# A minibinder against a GNAT family N-acetyltransferase

The starting design is a helical minibinder of 82 residues that rests helices 1 and 3 against strands and loops of its target, a GNAT family N-acetyltransferase. All structures, and every gain, loss or tie described here, are computed rather than measured.

Target sequence: MAENLQIRLADPKEADRLAEIEAICFPPAEAASHEDVVNRMGAFPENFVVAVKNDQIVGFINGGTTDKPVLPDEFYHDITLHKKDGEIQTVFGLNVIPEYRHQGIAGELVEYFKNLAKERGKKALILTCKEHMIPFYESHGLKKLGVADSCHGGATWYDMQIWF

Starting design: ESLARAIYGLFGRIQDIESPEEVRRFAREAKDELRRKFPPSDEARDWFRFLLRMLKRYAKSQGLLSPELSAEIDRVQREFEQ

Structure prediction before any mutation:
Amino acid sequence: MAENLQIRLADPKEADRLAEIEAICFPPAEAASHEDVVNRMGAFPENFVVAVKNDQIVGFINGGTTDKPVLPDEFYHDITLHKKDGEIQTVFGLNVIPEYRHQGIAGELVEYFKNLAKERGKKALILTCKEHMIPFYESHGLKKLGVADSCHGGATWYDMQIWF
Amino acid sequence: ESLARAIYGLFGRIQDIESPEEVRRFAREAKDELRRKFPPSDEARDWFRFLLRMLKRYAKSQGLLSPELSAEIDRVQREFEQ
Repeated sequence: MAENLQIRLADPKEADRLAEIEAICFPPAEAASHEDVVNRMGAFPENFVVAVKNDQIVGFINGGTTDKPVLPDEFYHDITLHKKDGEIQTVFGLNVIPEYRHQGIAGELVEYFKNLAKERGKKALILTCKEHMIPFYESHGLKKLGVADSCHGGATWYDMQIWF
Repeated sequence: ESLARAIYGLFGRIQDIESPEEVRRFAREAKDELRRKFPPSDEARDWFRFLLRMLKRYAKSQGLLSPELSAEIDRVQREFEQ
């Protein structure tokens, strides 16, 4: 990667920029709202990691923590289900703005987040993804657990997990 | 060792399973281990049910699950819940 890429924890004041990136990266039906991003940042800021290049945030990864290795739909929208001391790290989203894709930035974000979860004593990192992303996550050590029980938006989603 | 720690250890072993025989053995060994280490409880029953659901999902995704094996896993679950 370019020498000026930095991966770090988000600063809470960056919430508006992260909401902007979310809106760029996902269709409106899938994107977390500005309010959701701000509320998540307020509730679990330690679970937001950003990629900075050319003095701007160009991507981020975030999630909540919980006790069971499952991502029920309500977990994405109800921050009261977040358990700060939960031993399972989840991923709600992995975002890289279009101009910076295919430069390994998403991989850097995933590896950073995996290592952070491991350092914090989490037992696993879990997520759901569309079929085309399975090879990417497998190359970062996640295993396909199978088709998720829900089919939001008519799409097929796959549960991916890594146990440390 | 707490129930949660034991359960997390069992979840971590699912990803290493490569055959229908290993699926079957895992289900029975997990039941025996949890029964030996912990008294009966609603929490243990809930965790074990969830563990076996994940086992079936994984086995299916790997082409290891037959209707017969699925029924065997269901039987192991019922034995644990008694």

On binder helix 1, Y8, F11 and Q15 gather around target W163. On helix 3, W47 and F50 lie against the target's K68 to V70 loop, while R57 and Y58 meet the strand carrying target L145 and V147. Each mutant is built from the best design so far, called the reference, and compared with it. Edits always name binder residues.

## The middle of helix 3 and the face of helix 1

With M54L in place, the target is predicted to be engaged about as well as by the reference. Methionine on helix 3 only grazes target P69 and L145, and leucine settles against L145. Trading one hydrophobic side chain for another seems to add little, and M54 stays.

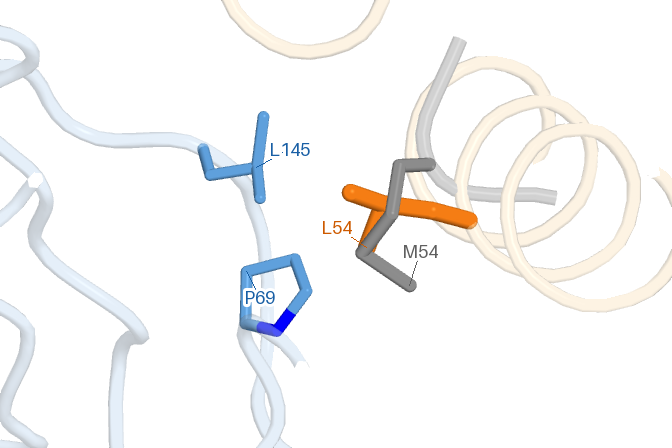
M54L beside target P69 and L145, with the old side chain gray, the new one orange and target residues blue. Here and below, any dashes link polar atoms that lie close in one sampled model; the text counts only contacts that most of the models share.

Together, Y8A and F50R render the binder less sticky in the model. Y8 normally hydrogen-bonds to the backbone of target D67 and lies against E87, I88, K123 and W163, while binder F50 covers target P69 and V70. The mutant cannot be placed reliably. Removing the tyrosine ring or bringing a charge to a nonpolar patch could each be responsible.

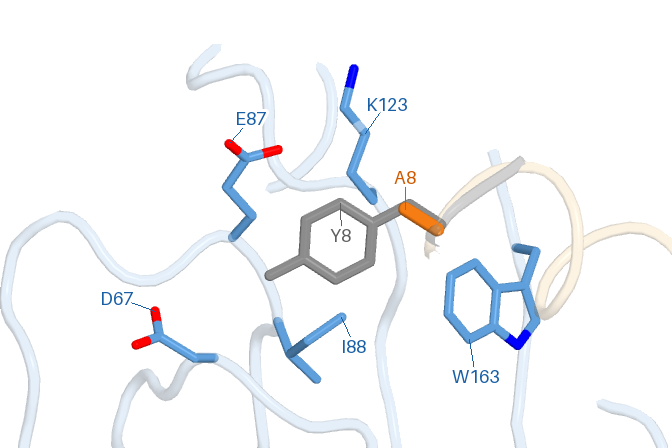
Y8A, with the mutant laid onto the earlier design's pose, near target D67, E87, I88, K123 and W163.

For mutant M54N, predicted affinity is far higher than for the reference. Asparagine exchanges methionine's glancing contacts for a hydrogen bond to target Q161. Elsewhere, binder W47 gains contact with target P69, and binder Y58 with target K143. A short, neutral amide seems to suit the glutamine opposite, and may let the helix seat more closely. This mutant becomes the reference.

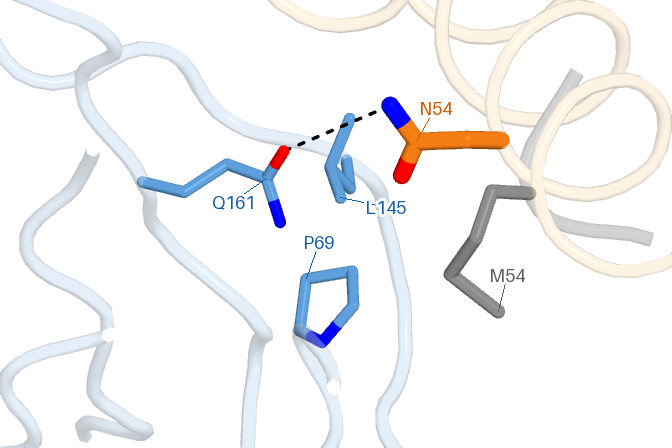
M54N among target P69, L145 and Q161.

The pair Q15Y and N54F comes out far worse in the computed comparison. In the reference, Q15 leans on target W163 and hydrogen-bonds to its backbone, while N54 bonds to target Q161. Both amides give way to bulky rings, and phenylalanine cannot supply that side-chain hydrogen bond. No dependable bound arrangement emerges, and the two effects cannot be separated.

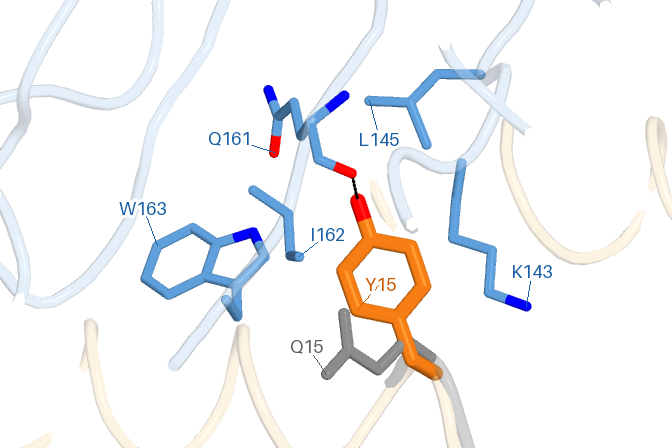
Q15Y near target K143, L145, Q161, I162 and W163.

With R5Q, Y8W and R53H, the modelled complex seems much more loosely bound. Removing R5 should ease repulsion from target K123, but the mutant also gives up the arginine that forms a salt bridge with target D149. At position 8, tryptophan is larger than tyrosine and lacks its hydroxyl, so it may fit poorly between target D67 and W163. The mutant's placement is too uncertain to check either possible cost.

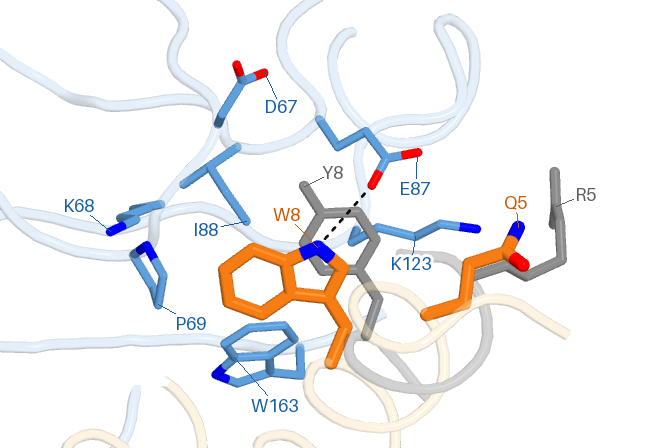
Y8W and R5Q near target D67, E87, I88, K123 and W163.

With E1Q, N54R and S61E in place, predicted engagement falls far below that of the reference. E1, at the binder's tip, has no lasting target contact, whereas S61 on helix 3 touches target K144 and hydrogen-bonds to its backbone. The model finds no convincing way to seat this mutant. One plausible cause is a long, charged arginine where the small N54 meets target Q161.

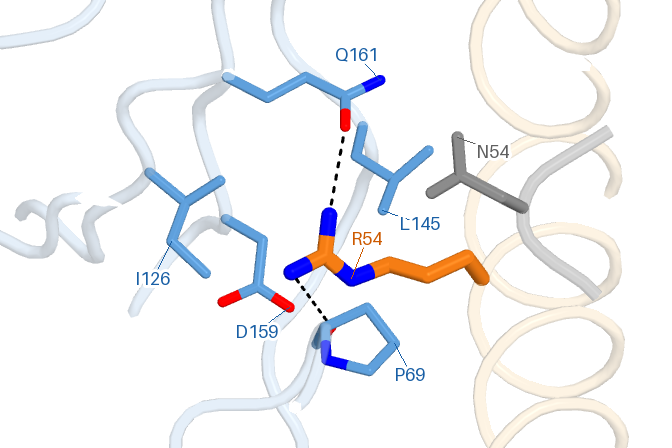
N54R among target P69, I126, L145, D159 and Q161.

## The charged rim near target K68 and K123

The edits R5D, D46E and I73V make the binder stickier by prediction. Position 5 no longer holds a positive charge near target K123. On helix 3, D46 hardly reaches target K68, but glutamate, one carbon longer, forms a salt bridge with it. Position 73 on helix 4 makes no consistent target contact before or after. Better charge matching is a reasonable explanation, though no edit is tested alone. All three enter the reference.

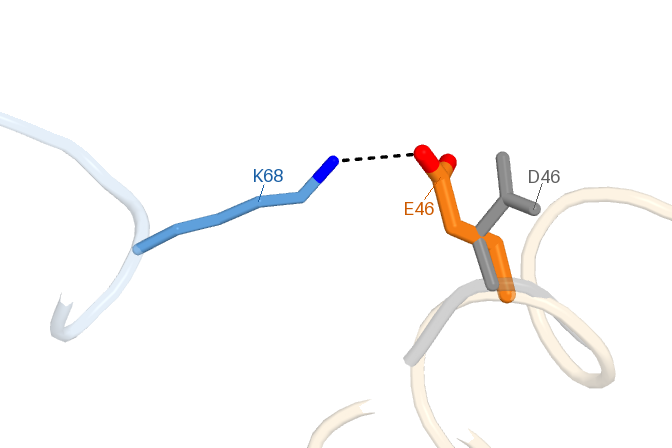
D46E beside target K68.

## Along the target strands

Mutant N54L has far lower predicted affinity than the reference. Leucine again rests on target L145, and the hydrogen bond to Q161 is gone. Leucine ties with methionine earlier, and both fall well short of asparagine as single edits, which suggests that the polar partner matters more here than hydrophobic contact.

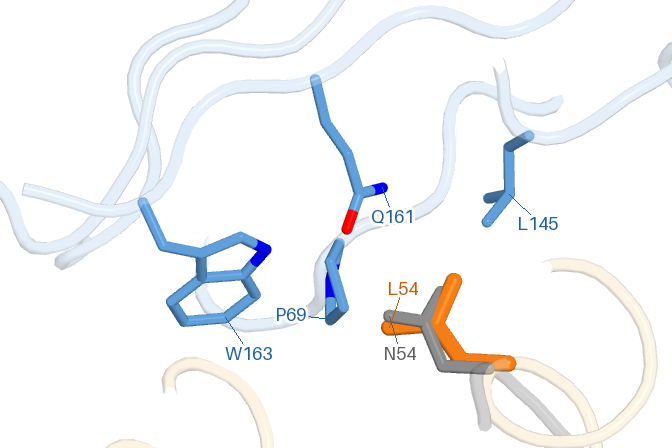
N54L among target P69, L145, Q161 and W163.

Against the reference, the combination of G12T, N54D and S61F is computed to be far worse. G12 on helix 1 just brushes target W163, so threonine may crowd it. Aspartate keeps asparagine's size opposite target Q161 but adds a charge and loses the hydrogen-bond donor. Phenylalanine replaces the small serine that bonds to the backbone of target K144. Without a trustworthy structure for the mutant, all three remain suspects.

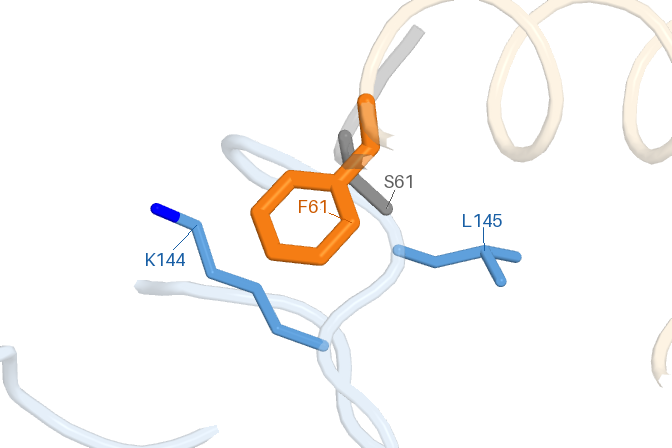
S61F beside target K144 and L145.

With R57I alone, the predicted complex looks far looser. This helix 3 arginine lies along target L145, hydrogen-bonds to the backbone of V147 and forms a salt bridge with D159. The mutant has no well-defined position on the target, probably because a short, branched hydrocarbon can replace neither polar interaction.

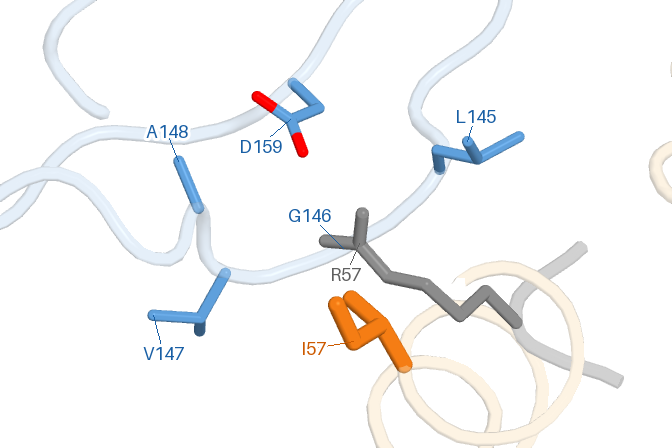
R57I near target L145, G146, V147, A148 and D159.

Carrying Y8L, E46H and N54Y, the binder is expected to engage the target far less well than the reference does. The original side chains supply three polar links, to the backbone of target D67, to K68 and to Q161, respectively. Leucine has no hydroxyl, histidine has no negative charge, and tyrosine is much larger than asparagine. The new contacts are uncertain, as is each edit's share of the loss.

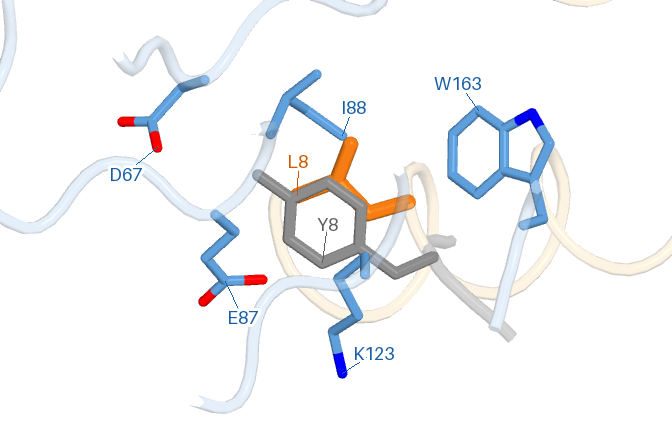
Y8L near target D67, E87, I88, K123 and W163.

The edits R57L, S61E and Q62L leave the modelled binder far less sticky. E61 gains a salt bridge with target K144, contact with L145 and G146, and a hydrogen bond to the G146 backbone. Binder E46 and W47 also add contacts with the target loop. However, L57 only skims target L145, L62 loses a faint touch on target K144, and binder Q15 loses its bond to the backbone of target W163. Given the R57I result, losing arginine's links to target V147 and D159 probably outweighs the gains.

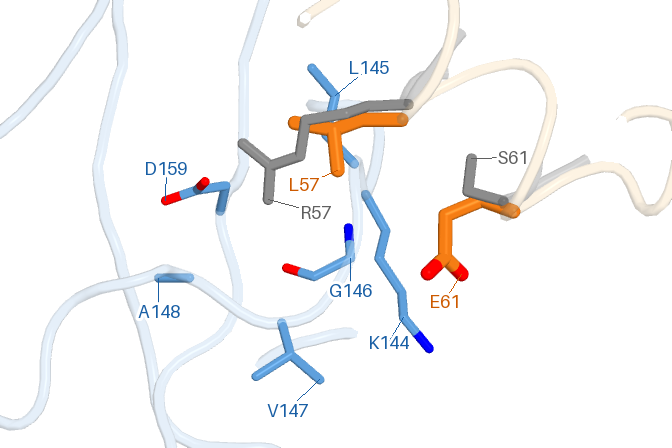
S61E and R57L along target K144 to A148 and D159.

## Around target P69 and W163

For mutant F11W, computed affinity is far below that of the reference. F11 on helix 1 fits against target P69 and W163, two ring surfaces well suited to phenylalanine. The larger indole may not fit that space, although the model gives no firm placement to confirm a clash.

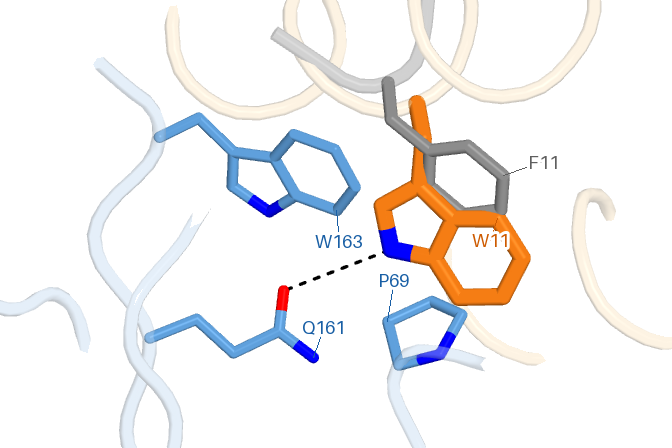
F11W among target P69, Q161 and W163.

The pair I7A and F50I comes out better than the reference in the prediction. Position 7 on helix 1 has no persistent target contact in either form. F50 by now touches only target K68, whereas isoleucine meets K68, P69 and V70, so its branched shape may follow the loop better. Binder Y8 adds contact with target D67, and binder R57 gains a hydrogen bond to the backbone of target L145. Binder E46 trades its salt bridge with target K68 for simple packing. Neither edit can be credited alone, and both are carried forward.

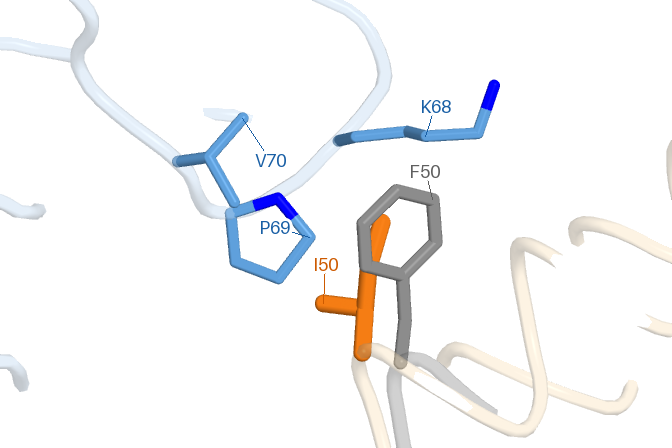
F50I against target K68, P69 and V70.

With F11Y, the complex is predicted to be much more loosely bound. Tyrosine still touches target P69 and W163, but binder Q15 no longer packs against W163, nor binder S61 against target K144. The added hydroxyl may be awkward to bury and shift the binder, though these modest contact changes do not fully explain so large a drop. F11 stays.

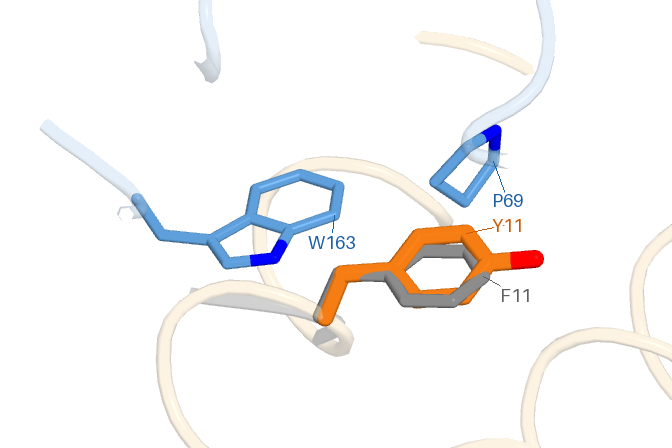
F11Y beside target P69 and W163.

## What the target wants from a binder

The best design carries R5D, I7A, D46E, F50I, M54N and I73V. It is predicted to bind far better than the starting design, and its interface is modelled with confidence.

Final design: ESLADAAYGLFGRIQDIESPEEVRRFAREAKDELRRKFPPSDEAREWFRILLRNLKRYAKSQGLLSPELSAEVDRVQREFEQ

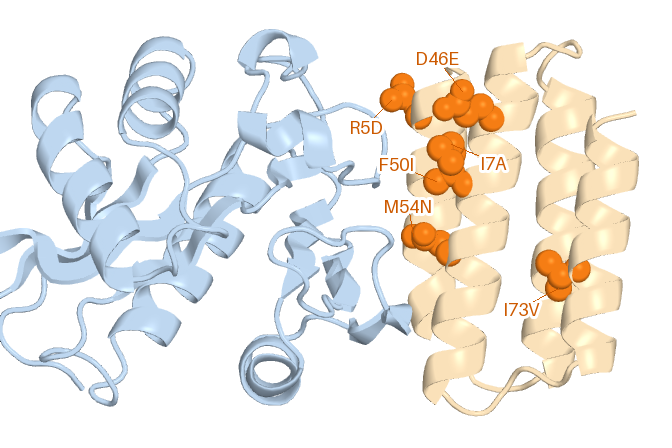
The whole final complex, with the target pale blue, the binder pale orange and side chains that differ from the start as orange spheres.

The clearest preferences come from single edits. The predictions favor a small, neutral amide at binder position 54 to pair with target Q161, arginine at 57 to reach target D159 and the neighboring strand backbone, and phenylalanine at 11 against target P69 and W163. They disfavor hydrophobic replacements at 54 and 57, and a larger or more polar ring at 11.

Evidence from combined edits is less direct. It supports keeping binder Y8, Q15 and S61, which all hydrogen-bond to the target backbone, and R53 opposite target D149. It also favors a branched hydrophobic residue at 50 and glutamate at 46 along the target's K68 loop, although the salt bridge there appears dispensable. At position 5, a positive charge near target K123 seems best avoided, but aspartate may be a compromise, since it ends up near the like charge of target E87.